# Substitutions in a minibinder against a Cryptomeria kinase domain

The target is a protein kinase domain-containing protein from Cryptomeria japonica.

Target sequence: MEYGTLTNHIHGSAKRERPLDWQTRINIALQAAEGLLYLHEGCSPPIIHRDVKCTNILLDKNMSAKITDFGLSKLLQNSRSHVTTEVKGTLGYLDPEYYGMSSLNEKSDVYSFGVVLLEIISGVPPKEGIVESAKRLLSCGGIAYMMDSLLGGRYSLESAWRVAEVAYNCVEPRPVNRPTMNTVVKELAEAKALVSHDGIKPTSLKVLDDVPEAR

Starting binder: RRDDRDDDRRMLDVFRQMVDDLEERRRRRRRRRDDDEEDEELEELLEALIEFLDLFRNWLDVDDEDFEELMRRLRRMRERSRRRRRRRRRR

All structures and binding effects here are computed predictions, and none is an experimental measurement.

1. W59, on the binder's second helix, rests against target loop residues P125 and K127. Is W59A predicted to enhance affinity, reduce it or leave it alone? It comes out about neutral. Alanine keeps P125 and loses K127, while binder L45 picks up target C140. The large ring seems dispensable. The starting design remains the incumbent, the best so far, on which each variant is built and judged.

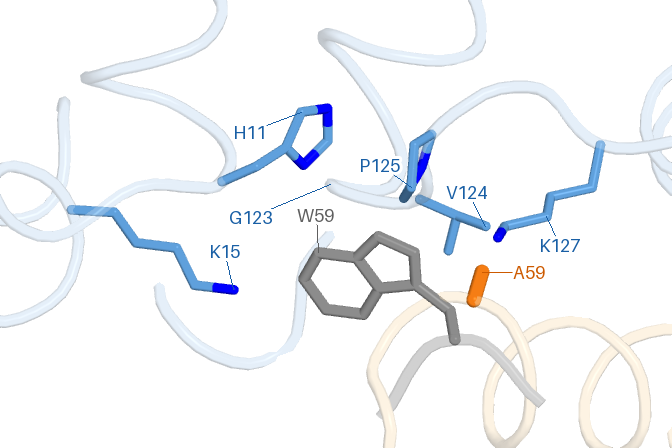
W59A beside target V124, P125 and K127, with the old side chain in gray, the new one in orange and target residues in blue. These views use one predicted model apiece and draw its polar contacts as dashes; the text goes by what most predictions agree on, which may be fewer bonds.

2. Binder L22, on the first helix, packs against target Y145. Gain, loss or no change from L22Y? A predicted loss. The variant cannot be placed reliably on the target, so there are no new contacts to read. A rigid aromatic ring may fit beside Y145 less well than leucine does.

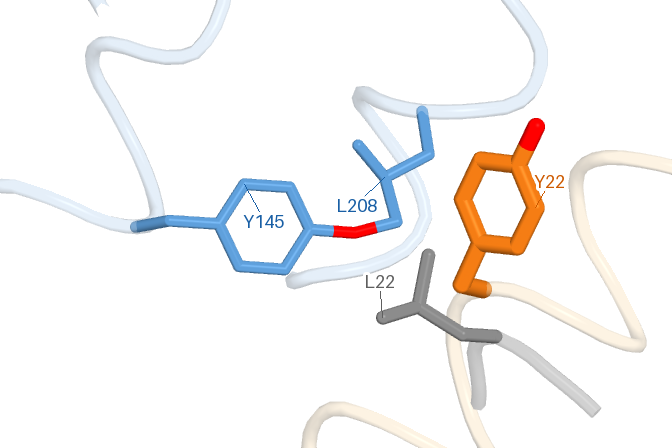
L22Y overlaid on the incumbent's pose, near target Y145 and L208.

3. On the second helix, A48 nestles against target R136 and L137, E51 forms a salt bridge with R136, and E41 has no lasting contact. Does combining E41D, A48G and E51V cost any binding? Yes, the predicted loss is large, and the binding mode becomes uncertain. Valine cannot pair with arginine, and glycine removes packing surface and tends to loosen helices. Either could contribute, but the effects cannot be separated.

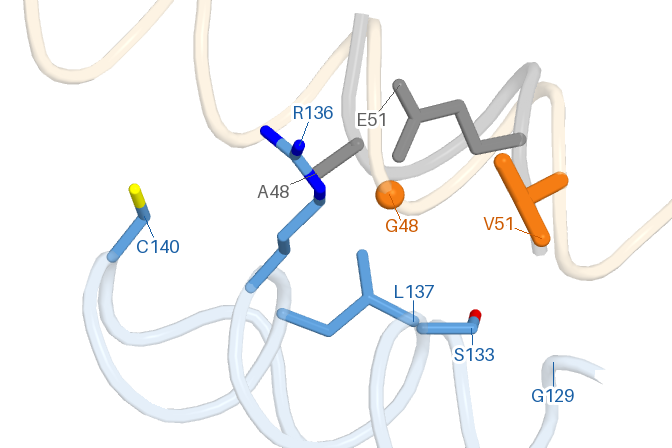
A48G and E51V near target S133, R136 and L137.

4. Next to E51 and its bridge to R136, binder F52 sits among target S122, V124, I130, S133, A134, L137 and M146, with a backbone hydrogen bond to S133. How should E51D with F52Q be classed? As strongly affinity-reducing in the prediction, with no trustworthy pose. Aspartate keeps the charge but shortens its reach, and glutamine brings a polar amide into a largely nonpolar pocket. This pair cannot tell us which matters more.

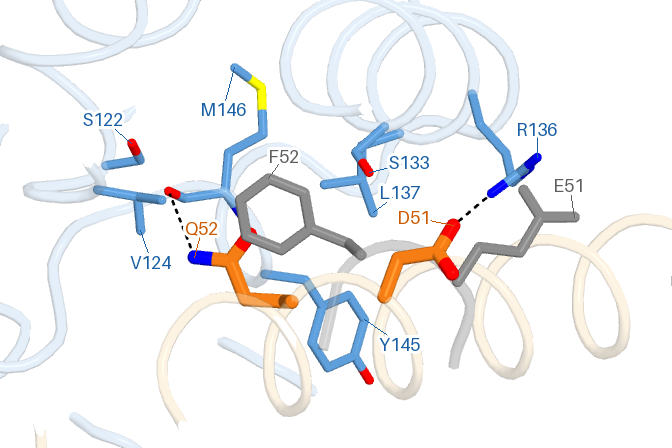
F52Q and E51D with target V124, S133, R136, L137 and M146.

5. Is it gain, loss or no change from F52H alone, in that same pocket? A large predicted loss, again without a dependable pose. Histidine keeps a flat ring, but it is smaller and more polar. The pocket probably needs phenylalanine's hydrophobic bulk, which would also fit the result with glutamine.

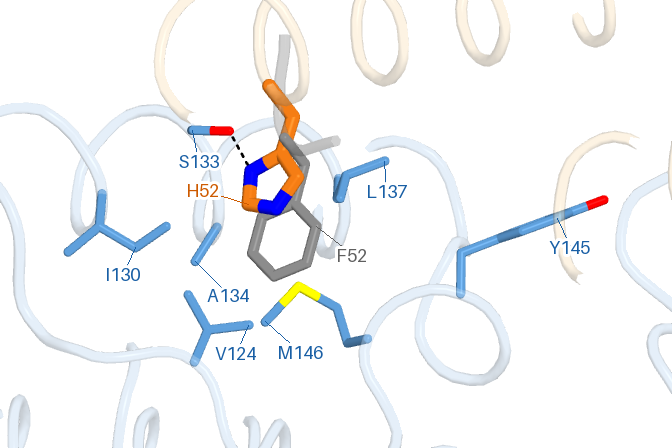
F52H among target V124, I130, A134, L137 and M146.

6. Binder L49 leans on target Y145 and E47 grazes R136, while D21, on the first helix, makes no stable contact. Is there a binding cost to D21W, E47Q and L49G together? Yes, a heavy one is predicted, and the variant finds no convincing position. L49G is a plausible suspect because it strips away a hydrophobic contact in mid-helix, but the added tryptophan or the lost charge may share the blame.

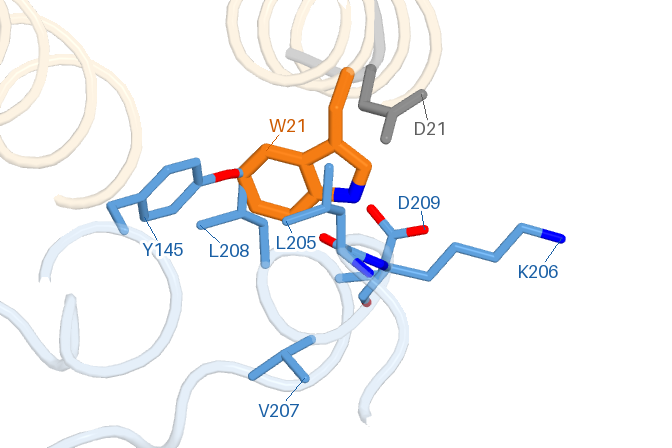
D21W overlaid on the incumbent's pose, near target Y145, L205 and L208.

7. On the second helix, E44 only brushes target C140 and E41 has no regular partner. Are E41H and E44W together affinity-enhancing, affinity-reducing or neutral? Affinity-reducing in the prediction, with the pose left uncertain. The sparse original contacts do not explain this. Added bulk and the removal of two negative charges are both possible causes.

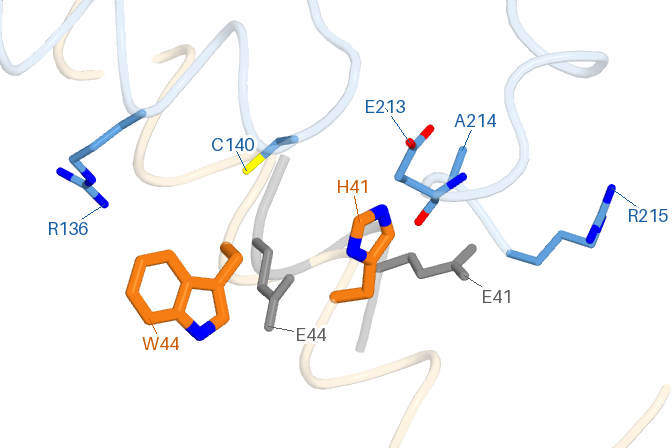
E41H and E44W near target R136, C140 and R215.

8. Binder M18, on the first helix, lies against target Y145. Gain, loss or no change from M18N? Essentially no predicted change. The binder shifts, asparagine still touches Y145, and binder L45 reaches target C140. Position 18 appears to accept a smaller, polar side chain, although the incumbent keeps its methionine.

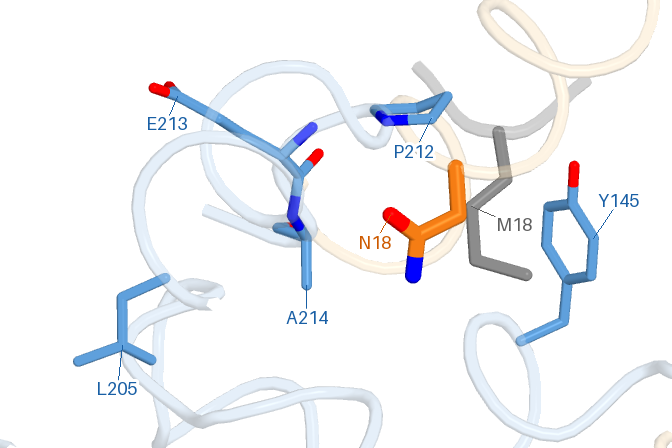
M18N near target Y145 and L205.

9. Binder A48 sits against target R136 and L137, L55 packs on I130, and R28 has no consistent contact. Does the set R28M, A48Y and L55A cost us binding? Yes, a great deal in the prediction, and no reliable pose emerges. Tyrosine may crowd a space that suits alanine, while L55A gives up hydrophobic surface. Both variants altering position 48 fare badly, though neither isolates it.

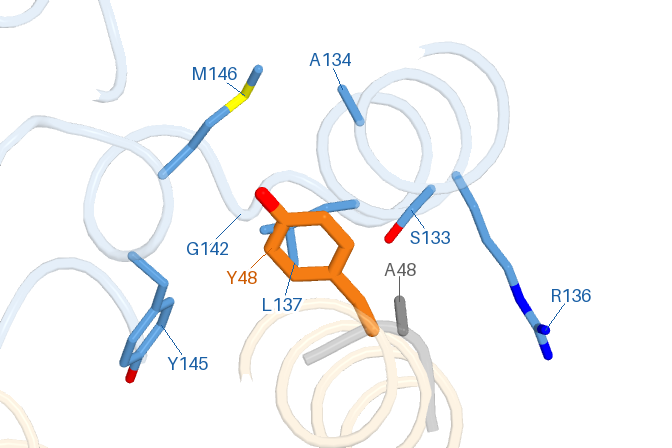
A48Y overlaid on the incumbent's pose, near target S133, R136 and L137.

10. Neither D21 nor R28, on the binder's first helix, holds a steady contact with the target. Which class fits D21G with R28N? Roughly affinity-neutral, as modelled. The pose moves, but neither new residue engages the target, which probably explains the tolerance. The incumbent is unchanged.

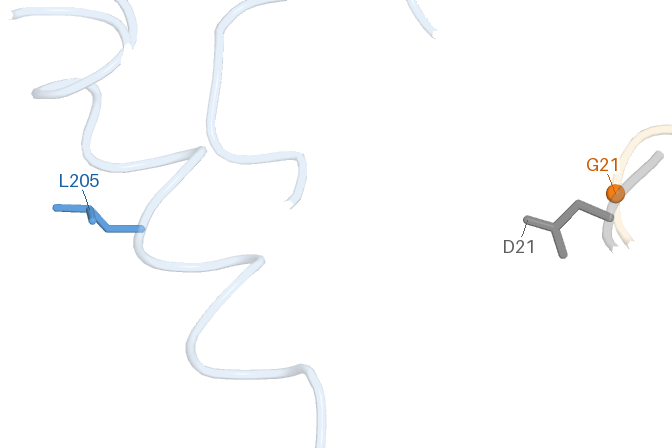
D21G near target L205.

11. Binder M18 packs against target Y145, so is it gain, loss or no change from M18H? A predicted gain. In a shifted pose, histidine keeps the Y145 contact and hydrogen-bonds to the backbone of target A144. Its ability to both pack and bond may be the advantage over methionine and asparagine. Binder L45 also meets C140, but that happened in neutral variants too. This variant becomes the incumbent.

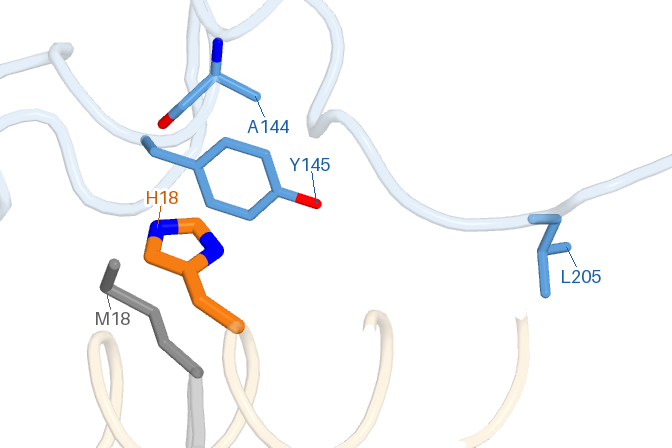
M18H beside target A144 and Y145.

12. On the incumbent's first helix, M11 touches target S149 and L150, V14 touches S149, and R5 has no fixed partner. Do R5E, M11E and V14T cost anything in binding? No, they are predicted to gain it. E11 keeps both contacts and adds a salt bridge to target R16 and a hydrogen bond to S149, though it sits near the like-charged D148. T14 stays on S149, and E5 remains unengaged. Binder R10 now packs on L150 and bonds to its backbone, and F56 reaches K127, while F52 and L55 lose I130. The polar contacts may outweigh those losses, but no single substitution can be credited. All three join the incumbent.

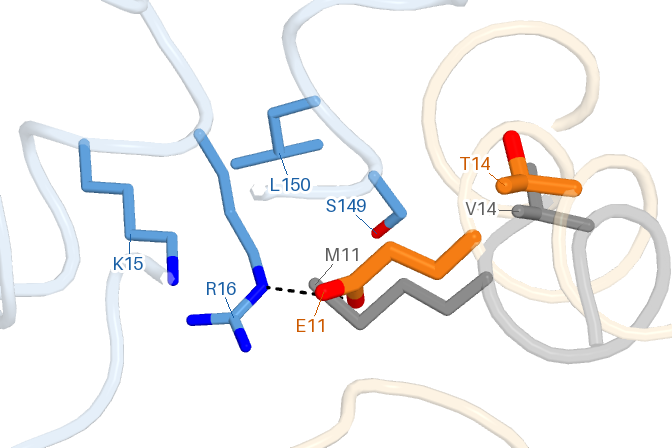
M11E and V14T with target R16, S149 and L150.

13. On the second helix, F56 now spreads across target V124, P125, K127 and I130, while D36 has no persistent contact. Is D36P with F56I enhancing, reducing or neutral? Strongly affinity-enhancing, by prediction. I56 touches only V124, and P36 stays off the target. Binder F52 regains I130, along with packing and a backbone hydrogen bond at S133. Meanwhile, E11 loses its S149 hydrogen bond and L150 contact, and L55 stops packing on K127. The smaller residue at 56 may let F52 seat better, though proline could also help by shaping the binder. Both are carried forward.

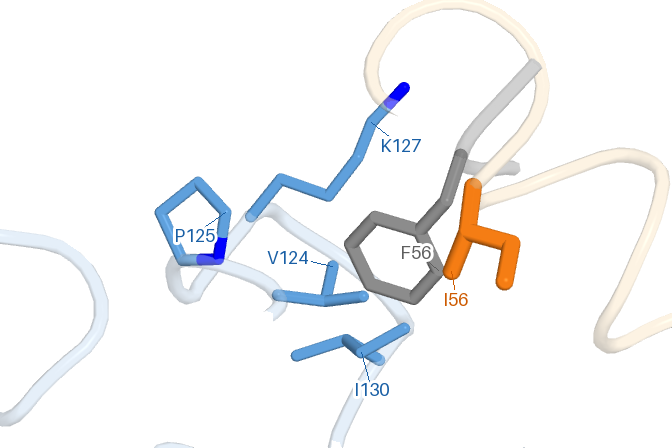
F56I beside target V124, P125, K127 and I130.

14. Binder L22 still rests on target Y145. Gain, loss or no change from L22F? A loss is predicted. The pose shifts and phenylalanine makes only glancing contact with Y145. Binder L45 loses Y145, and R10 stops packing on L150. Since tyrosine also did worse here, the likely problem is the ring's size or shape, rather than a hydroxyl group.

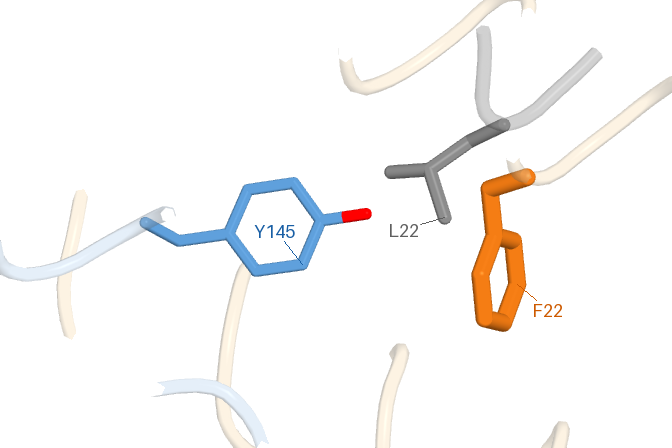
L22F beside target Y145.

15. In the incumbent, L45 packs on target C140 and Y145, R28 now forms a salt bridge with D209, and F15 has no settled contact. Is any binding given up with F15H, R28H and L45V? Yes, predicted binding falls. H28 drops the salt bridge, V45 keeps only Y145, and H15 just skims S149. Binder E11 recovers its S149 hydrogen bond and L150 contact but again approaches D148. The lost bridge and shorter reach at 45 are plausible causes, and the incumbent stays.

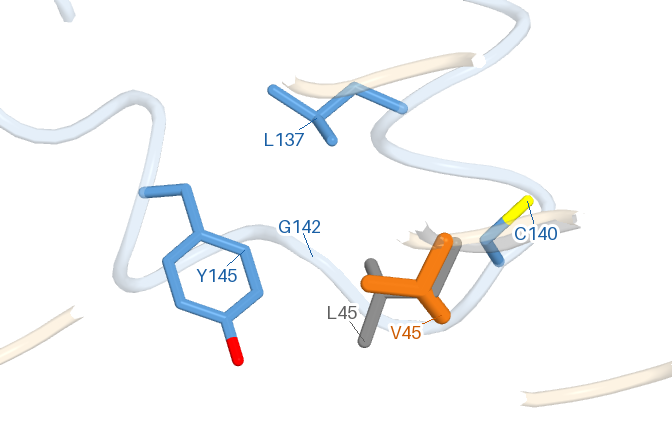
L45V near target L137, C140 and Y145.

The best design is the variant from trial 13, carrying R5E, M11E, V14T, M18H, D36P and F56I. Its predicted binding is far better than the starting design's, and its interface is modelled with confidence.

Final binder: RRDDEDDDRRELDTFRQHVDDLEERRRRRRRRRDDPEEDEELEELLEALIEFLDLIRNWLDVDDEDFEELMRRLRRMRERSRRRRRRRRRR

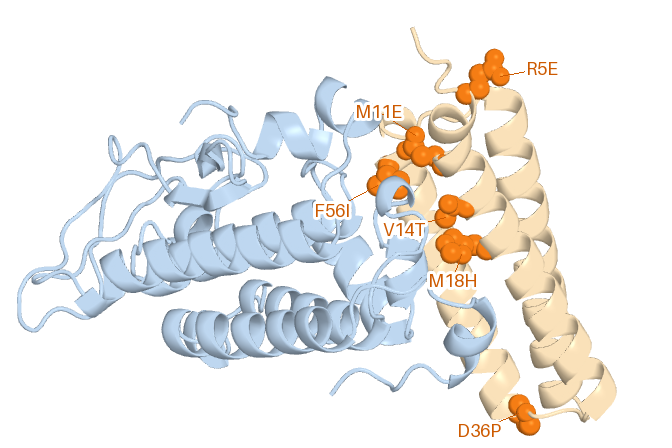
The final complex, with the target in pale blue, the binder in pale orange and side chains that differ from the start as orange spheres.

For this target, the predictions favor phenylalanine at binder position 52, filling the pocket formed by target I130, S133, A134, L137 and M146. Polar replacements are best avoided there. Nearby, they favor a compact hydrophobic residue such as isoleucine at 56, against target V124, although it was tested only with D36P. W59 appears less important.

Target Y145 is the other center of packing, met by binder L22, L45, L49 and H18. The predictions favor leucine over aromatic rings at 22. They also favor histidine at 18, even though its hydrogen bond to A144 is not evident in the final model.

Polar contacts frame these patches. Binder E47 and E51 pair with target R136, R28 with D209, and D61 with R16, while R10, E11 and T14 cover the S149 and L150 region. On evidence from combined substitutions only, the predictions favor keeping alanine at 48, a full-length acidic side chain at 51, and leucines at 45, 49 and 55, and avoiding glycine along the second helix's binding face.